Notebook: a nanobody against a HicB-like antitoxin domain

The target was a HicB-like antitoxin domain-containing protein from a Patescibacteria group organism; antitoxins of this family typically neutralize a partner toxin, HicA. The binder was a nanobody of 119 residues. Both chains were numbered sequentially from their first residue. Every structure and every verdict on binding below was computed by a model; none was measured at the bench.

Target sequence: MVISKPSQIKLSVSITKQGKRYVAYSPALDFVTSGRSETEARKRFAEGVLLFLEGLEEMGTTEEVLKSLGWERERKQWQPPKIVSHSSMSLRIPVAV

Starting nanobody: EVQLVESGGGLVQPGGSLRLSCAASGRTFTIYAVGWFRQAPGQEREFVALILMSRGRVDYSDSAKGRFTISRDNAKNTVYLQMNSLKPEDTGVYFCAALLVDSPRSVYWGQGTQVTVSS

Predicted starting complex, target first:
């Protein structure tokens, strides 16, 4: 590798507050981290993604796992599933008697 | 630090079954996935099956599909590999590995358990 630019990917991440914890979730990885603040949850998410990719390489399962998660290889780089839409759905839920 | 111990290997005739266990202990970290791998003498380690712990999504190698089933028991911190319709080419040392996302190492390997399929 003569000169290596850091590869960048964009991952959709949603962050929810669950009690006192902030939970970060990525559908592209089916991956959850948490923290006591949104900032901590985001930081742990970023660190966790790097460990995840490193671990897949160590196990020799990068292709198997990423393909099963819907990732595609474009030339020499894996790309997360393309986001087609992001929206909310209003649903009427039966009330328990 | 996570420690993984495989068990359940042994000698079995072709067409037989075995259930391997991978017990995790020392867990202060979140295990993202557990995988089973095997290695025959003189060959590279190959992927067999993997389970993503969050929602239980499973993946199998082509050679394992339809014959092997990976499952988990969260109460016992144990992942299983049920191997049916065993063939001589399934012979090898079976390792489990845990993929972590919040620890100093991303992967922890077990010591392996021998599976021998022979008449």
């Amino acid at each position: 590798m003569v000169i290596s630019k850091p590869s960048q990917i964009k991952l959709s991440v949603s962050i929810t507050k669950q009690g006192k914890r902030y939970v970060a979730y990525s559908p592209a990885l089916d991956f959850v981290t948490s923290g006591r603040s949104e900032t901590e949850a985001r930081k742990r998410f970023a660190e966790g993604v790097l460990l995840f990719l490193e671990g897949l390489e160590e196990m020799g399962t990068t292709e198997e796992v990423l393909k099963s998660l819907g990732w595609e290889r474009e030339r020499k780089q894996w790309q997360p599933p393309k986001i087609v839409s992001h929206s909310s759905m209003s649903l009427r839920i039966p009330v328990a008697v | 630090e996570v420690q993984l111990v495989e068990s359940g290997g042994g000698l079995v005739q072709p067409g037989g079954s075995l259930r391997l266990s991978c017990a995790a202990s020392g867990r202060t970290f979140t295990i993202y996935a557990v995988g089973w791998f095997r290695q025959a003498p003189g060959q590279e380690r190959e992927f067999v099956a993997l389970i993503l712990m969050s929602r239980g999504r499973v993946d199998y190698s082509d050679s394992a599909k339809g014959r092997f089933t990976i499952s988990r028991d969260n109460a016992k911190n144990t992942v299983y590999l049920q191997m049916n319709s065993l063939k001589p080419e399934d012979t090898g040392v079976y390792f489990c590995a845990a993929l972590l996302v919040d620890s100093p190492r991303s992967v922890y390997w077990g010591q392996g358990t021998q599976v021998t399929v022979s008449s």

In the starting model, the nanobody sat across a strand of the target (D30, F31, V32) and the helical surface beside it. From CDR1, binder Y32 packed on target F31 and F52, and its side chain hydrogen-bonded to the backbone of L29. From CDR2, R55 formed a salt bridge with target D30, R57 hydrogen-bonded to the backbone of S68, and L50 packed on V65. CDR3 supplied the greasy center: L99 sat among target F52, G55, L56 and M59, V101 lay on F31, G48 and F52, and V107 covered G55, E58 and M59. Nearby, S106 hydrogen-bonded to the backbone of G55. Framework residues F37, F47 and W109 filled in around target M59, T61, E64 and E58. This design was the first template; each step was compared with the template of the moment, which changed only when a variant was predicted to bind better.

1. Step 1 combined Y32→F in CDR1 with S106→L in CDR3. For this variant, the interface with the target was predicted to bind far worse, so the template stayed. Y32 had packed on target F31 and F52 and bonded to the backbone of L29, while S106 had touched L51 and bonded to the backbone of G55. The model found no reliable placement for either new side chain. Both mutations removed a hydroxyl that had been hydrogen-bonding, which may be part of the cost, though the two were not separated.

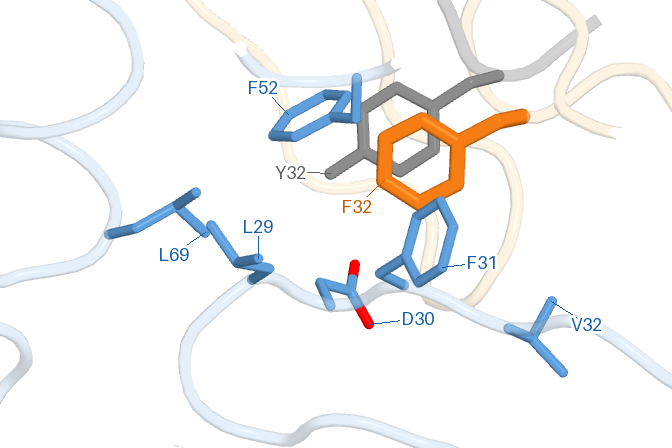
Close-up of Y32→F, with the old side chain gray, the new one orange, and target residues including L29, F31 and F52 blue. These views use one predicted model apiece and draw its polar contacts as dashes; the discussion ignores those that don't recur across predictions.

2. L50→Q and R55→F, both in CDR2, were evaluated together for their effect on binding to the target, and the predicted call was unfavorable. The template was kept. L50 had packed on target V65; Q50 made only slight contact with V65 and E64. R55 had paired its charge with D30; F55 lay against D30 and Y25 instead. Elsewhere, V101 lost its packing on G48 and F52. Losing a positive charge beside an acidic residue probably hurt, but the share owed to each mutation is unknown.

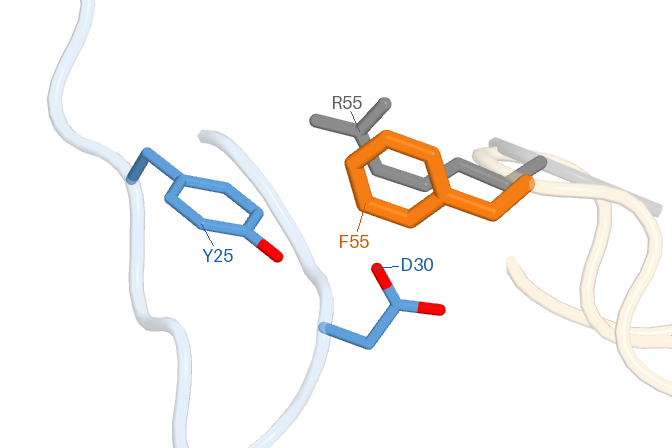
Close-up of R55→F beside target residues Y25 and D30.

3. D102→F, in CDR3: a worse binder, by prediction, and not carried forward. In the template, D102 had only grazed target L51, so little was given up there. The phenylalanine was not placed with any confidence, and the contacts do not explain the result.

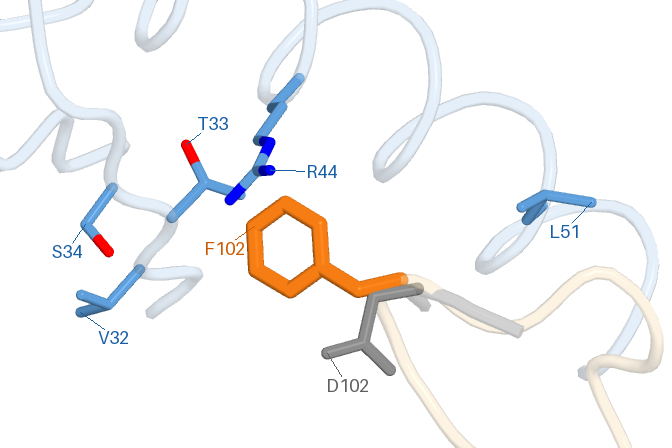
Close-up of D102→F, with target residues V32, T33, S34, R44 and L51.

4. Binding was evaluated for S103→K plus S106→T, both in CDR3, and the pair was predicted to hurt it badly. The template did not change. S103 had made only marginal contact with target L51, whereas S106 had packed on L51 and hydrogen-bonded to the backbone of G55. Neither replacement settled into a trustworthy position. Threonine keeps a hydroxyl, so lost hydrogen-bonding ability is not an obvious cause; its extra bulk, or the new lysine, may have been unwelcome.

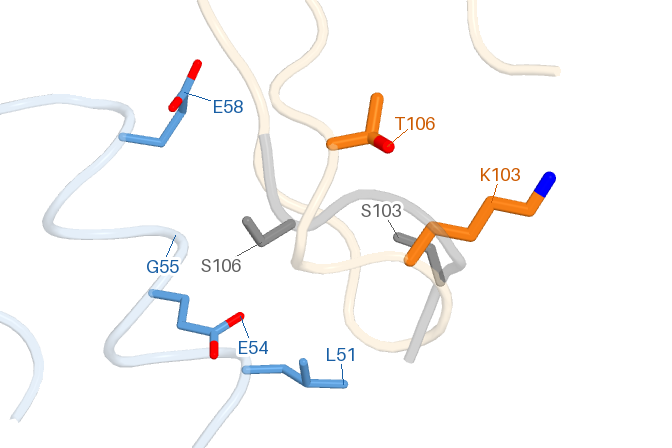
Close-up of S106→T and S103→K, with target residues L51, E54, G55 and E58.

5. Taken as a pair, R55→P in CDR2 and L99→R in CDR3 appeared to disfavor binding strongly in the model, and the template was retained. R55 had held its salt bridge with target D30, and L99 had been buried against F52, G55, L56 and M59. No dependable pose emerged for P55 or R99. The likeliest problem is a charged side chain placed where the target offers mostly nonpolar surface, although losing R55 could also have contributed.

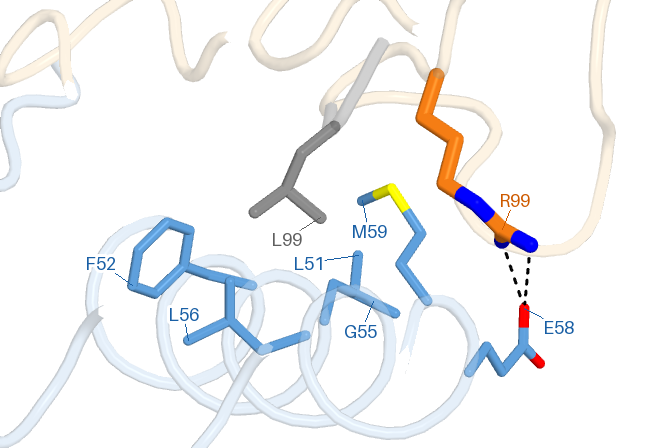
Close-up of L99→R, with target residues including F52, G55, L56 and M59.

6. Step 6 paired L52→I with R57→K, both in CDR2. For this variant, the interface was predicted to bind about as well as before, and the template stayed as it was. L52 had brushed target L69; I52 brushed V65 and S68. R57 had hydrogen-bonded to the backbone of S68, while K57 only packed on S68. S54 gained a hydrogen bond to D30, as R55 lost its packing there and V101 lost G48. Both mutations kept the general character of the side chain, which fits the small net effect.

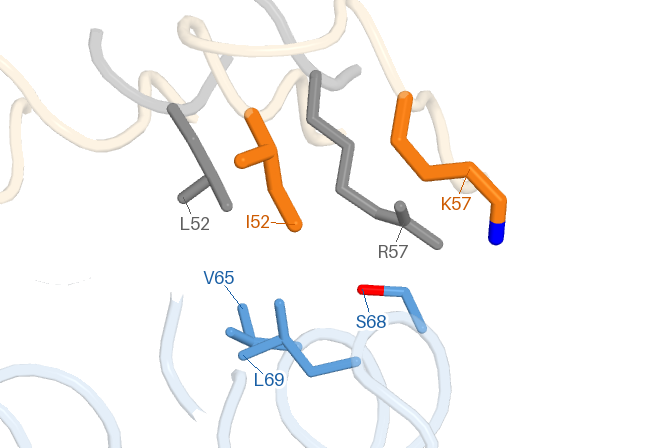
Close-up of R57→K and L52→I, with target residues V65, S68 and L69.

7. Y32→K, in CDR1, was evaluated alone for its effect on binding to the target, and the predicted call was favorable. It became the new template. K32 kept the packing on target F31 and F52 and exchanged the hydrogen bond to the backbone of L29 for one to the backbone of V32. L52 now packed on F52 and V101 on L51, while the salt bridge between R55 and D30 disappeared. Lysine's long chain and polar end could serve both the greasy and the polar contacts here, but tyrosine had managed both too, so the size of the gain is not fully explained.

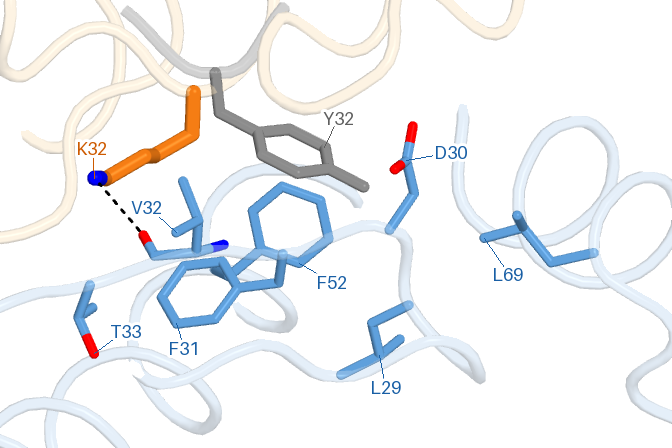
Close-up of Y32→K, with target residues including L29, F31, V32 and F52.

8. D102→F, now on the K32 template: a better binder, by prediction, and the new template. D102 had made no lasting contact with the target. F102 packed on R44, E47, G48 and L51, adding a large aromatic surface to the helical side of the site. That added packing probably accounts for the gain. Why the same mutation had fared worse beside Y32 is not clear from the contacts.

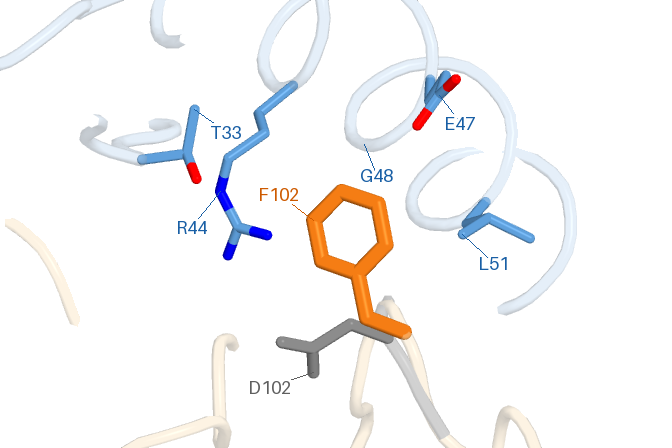
Close-up of D102→F, with target residues T33, R44, E47, G48 and L51.

9. Binding was evaluated for L52→Y plus S54→K in CDR2, which was predicted to hurt it severely, so the template held. L52 had by now come to pack on target D30, F52 and L69, and S54 on D30 and V32. The model could not place either replacement with confidence. Tyrosine is bulkier and more polar than leucine and may not have fitted the same space, but S54→K could equally be to blame.

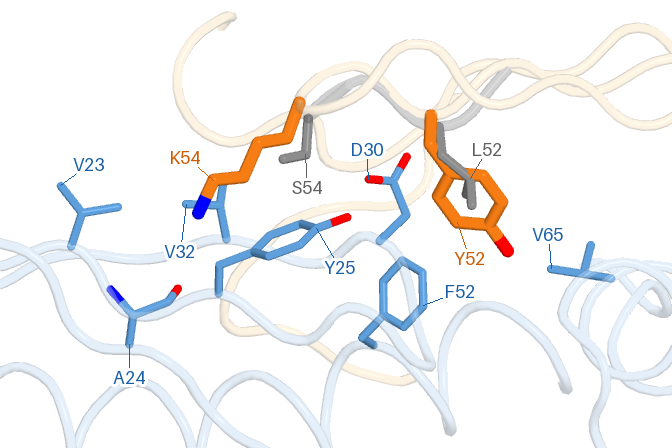
Close-up of L52→Y and S54→K, laid onto the earlier design's pose, with target residues including D30, V32 and F52.

10. Taken together, D59→L in CDR2 and V101→W in CDR3 appeared to disfavor binding by a wide margin in the model. The template was unchanged. L59 kept target S68 and added V65. W101 stayed on F31 but gave up L51 and F52 for V32 and T33. K32 also lost its hydrogen bond to the backbone of V32, and L52 and S54 each lost a contact. Tryptophan was probably too large for valine's place, though the pair was never split.

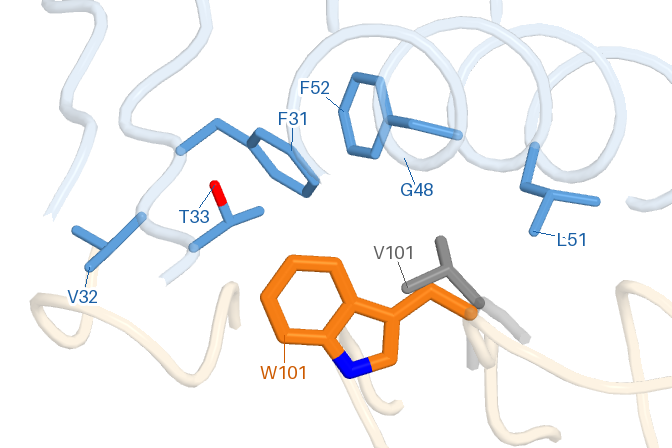
Close-up of V101→W, with target residues including F31, V32, T33, L51 and F52.

11. Step 11 joined S54→K to R57→M in CDR2. For this variant, the interface was predicted to bind far worse, and the template stayed. S54 had packed on target D30 and V32; R57 had packed on D30 and L69, with its backbone hydrogen-bonded to D30. Neither new side chain found a convincing position. A lysine near D30 might have been expected to suit by charge, so the contacts leave this result unexplained.

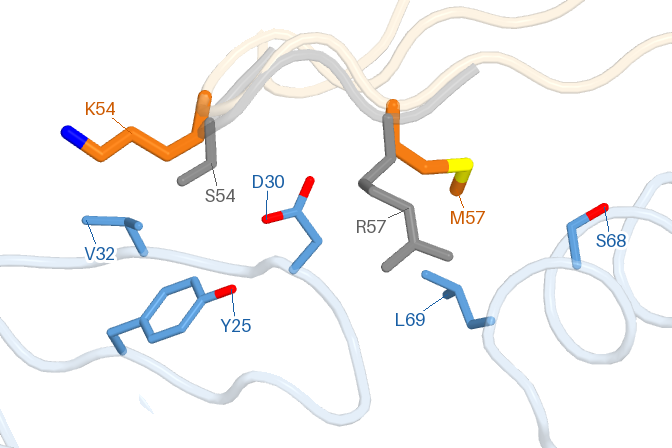
Close-up of R57→M and S54→K, with target residues including D30, V32, S68 and L69.

12. K32→R in CDR1 and F102→I in CDR3 were evaluated together for their effect on binding, and the predicted call was strongly unfavorable. The template was kept. R32 reproduced lysine's listed contacts: packing on target F31 and F52, and a hydrogen bond to the backbone of V32. I102, however, only skimmed L51, losing R44, E47 and G48. The loss of the broad aromatic ring is the likelier cause, but it was not tested apart from the arginine.

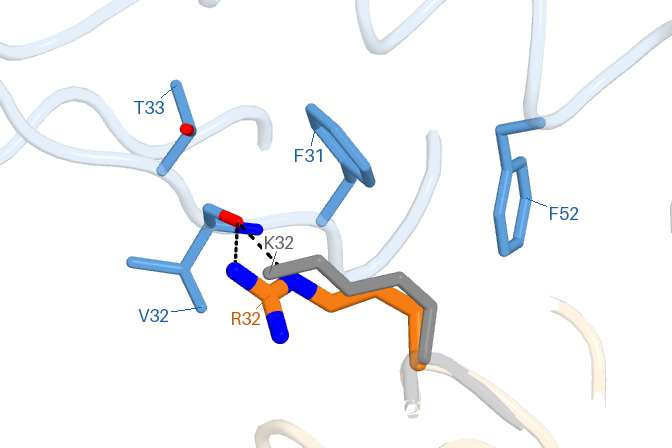
Close-up of K32→R, with target residues F31, V32, T33 and F52.

13. S54→R plus G56→F, in CDR2: a far worse binder, by prediction, and not adopted. R54 packed on target Y25, D30 and V32 and formed a salt bridge with D30. F56 found no stable contact, where G56 had lain close to D30. Around them, R55 lost its packing on Y25 and its backbone hydrogen bond to D30, and L52 lost D30. The bulk of the new side chains may have disturbed the loop, outweighing the added charge pairing.

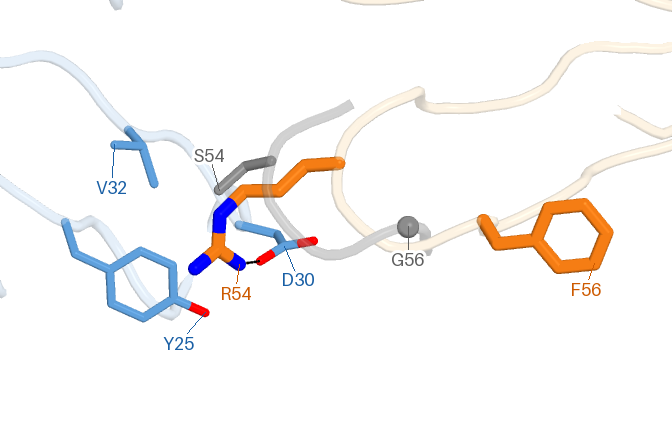
Close-up of S54→R and G56→F, with target residues Y25, D30 and V32.

14. Binding was evaluated for T30→N in CDR1 plus D59→S in CDR2, which was predicted to help it. The pair entered the template. Position 30 made no lasting target contact before or after. D59 had packed on target S68; S59 packed on V65 and hydrogen-bonded to S68, while V107 lost G55. Removing a negative charge near target E64 may have helped, though N30's share cannot be ruled out.

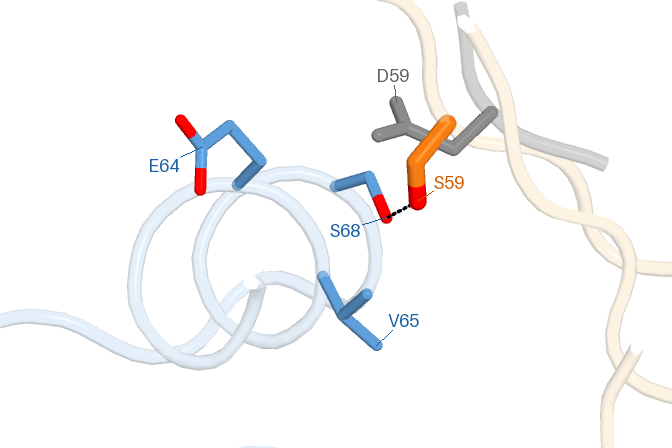
Close-up of D59→S, with target residues E64, V65 and S68.

15. Taken on its own, V107→S in CDR3 appeared binding-neutral in the model, and the template was left alone. V107 had packed on target E58 and M59; S107 kept no stable contact. Meanwhile S106 gained a hydrogen bond to E58, which may have offset the lost packing.

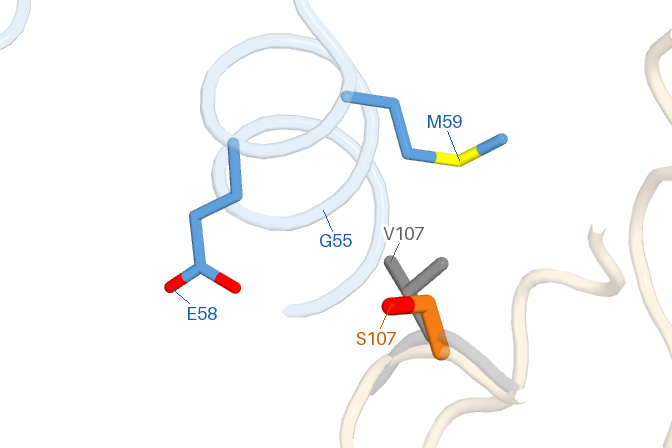
Close-up of V107→S, with target residues G55, E58 and M59.

16. Step 16 brought S54→G and S59→V, both in CDR2. For this variant, the interface was predicted to bind better, and it became the template. S54 had packed on target D30 and V32; G54 instead made a backbone-to-backbone hydrogen bond with D30. V59 gave up the hydrogen bond to S68 but packed on E64, V65 and S68, and V107 regained G55. More nonpolar contact at position 59 may have contributed, but the two mutations were not separated.

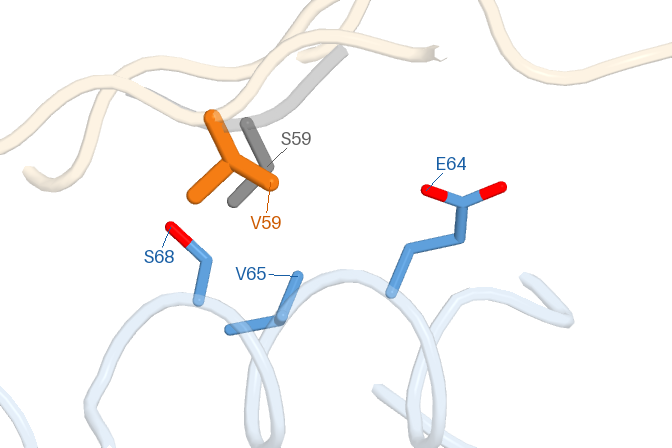
Close-up of S59→V, with target residues E64, V65 and S68.

This last template was the best design overall, predicted to bind far better than the start. It carried T30→N, Y32→K, S54→G, D59→V and D102→F, and the model was confident of its interface.

Final nanobody: EVQLVESGGGLVQPGGSLRLSCAASGRTFNIKAVGWFRQAPGQEREFVALILMGRGRVVYSDSAKGRFTISRDNAKNTVYLQMNSLKPEDTGVYFCAALLVFSPRSVYWGQGTQVTVSS

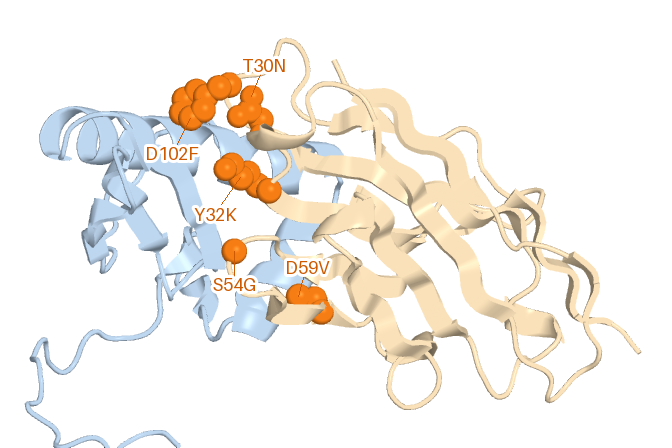
The whole final complex, target pale blue and binder pale orange, with the side chains that differ from the start shown as orange spheres.

What the predictions favor against this target is a nonpolar CDR3 core with a well-fitted CDR2 edge. At the center, L99 covered F52, G55, L56 and M59, and V101 covered F31, L51 and F52. Both positions seem to want compact nonpolar side chains; arginine at 99 and tryptophan at 101 appeared only in pairs that fared far worse. Position 102 favored phenylalanine against R44, E47, G48 and L51, but only once K32 was present. V107 looked more forgiving, since serine there was neutral.

Position 32 favored a long side chain that can lie on F31 and F52 and still hydrogen-bond to the strand's backbone. Lysine did best, and phenylalanine, which lacks that polar end, came in a losing pair.

Along D30, the predictions favored small residues at 54 and 56, with CDR2 backbone hydrogen bonds to that aspartate. Lysine or arginine at 54 failed in every pair tried, even when a salt bridge formed, so charge matching alone was no guide. Position 59 favored losing its aspartate, and valine suited the patch of E64, V65 and S68, with some doubt because its partners changed too. Leucine at 50 and 52 served the nonpolar surface nearby, and S106 is best left small. The main things to avoid are charge in the greasy center, bulk in the tight CDR2 turn, and trust in any single contact as proof of binding.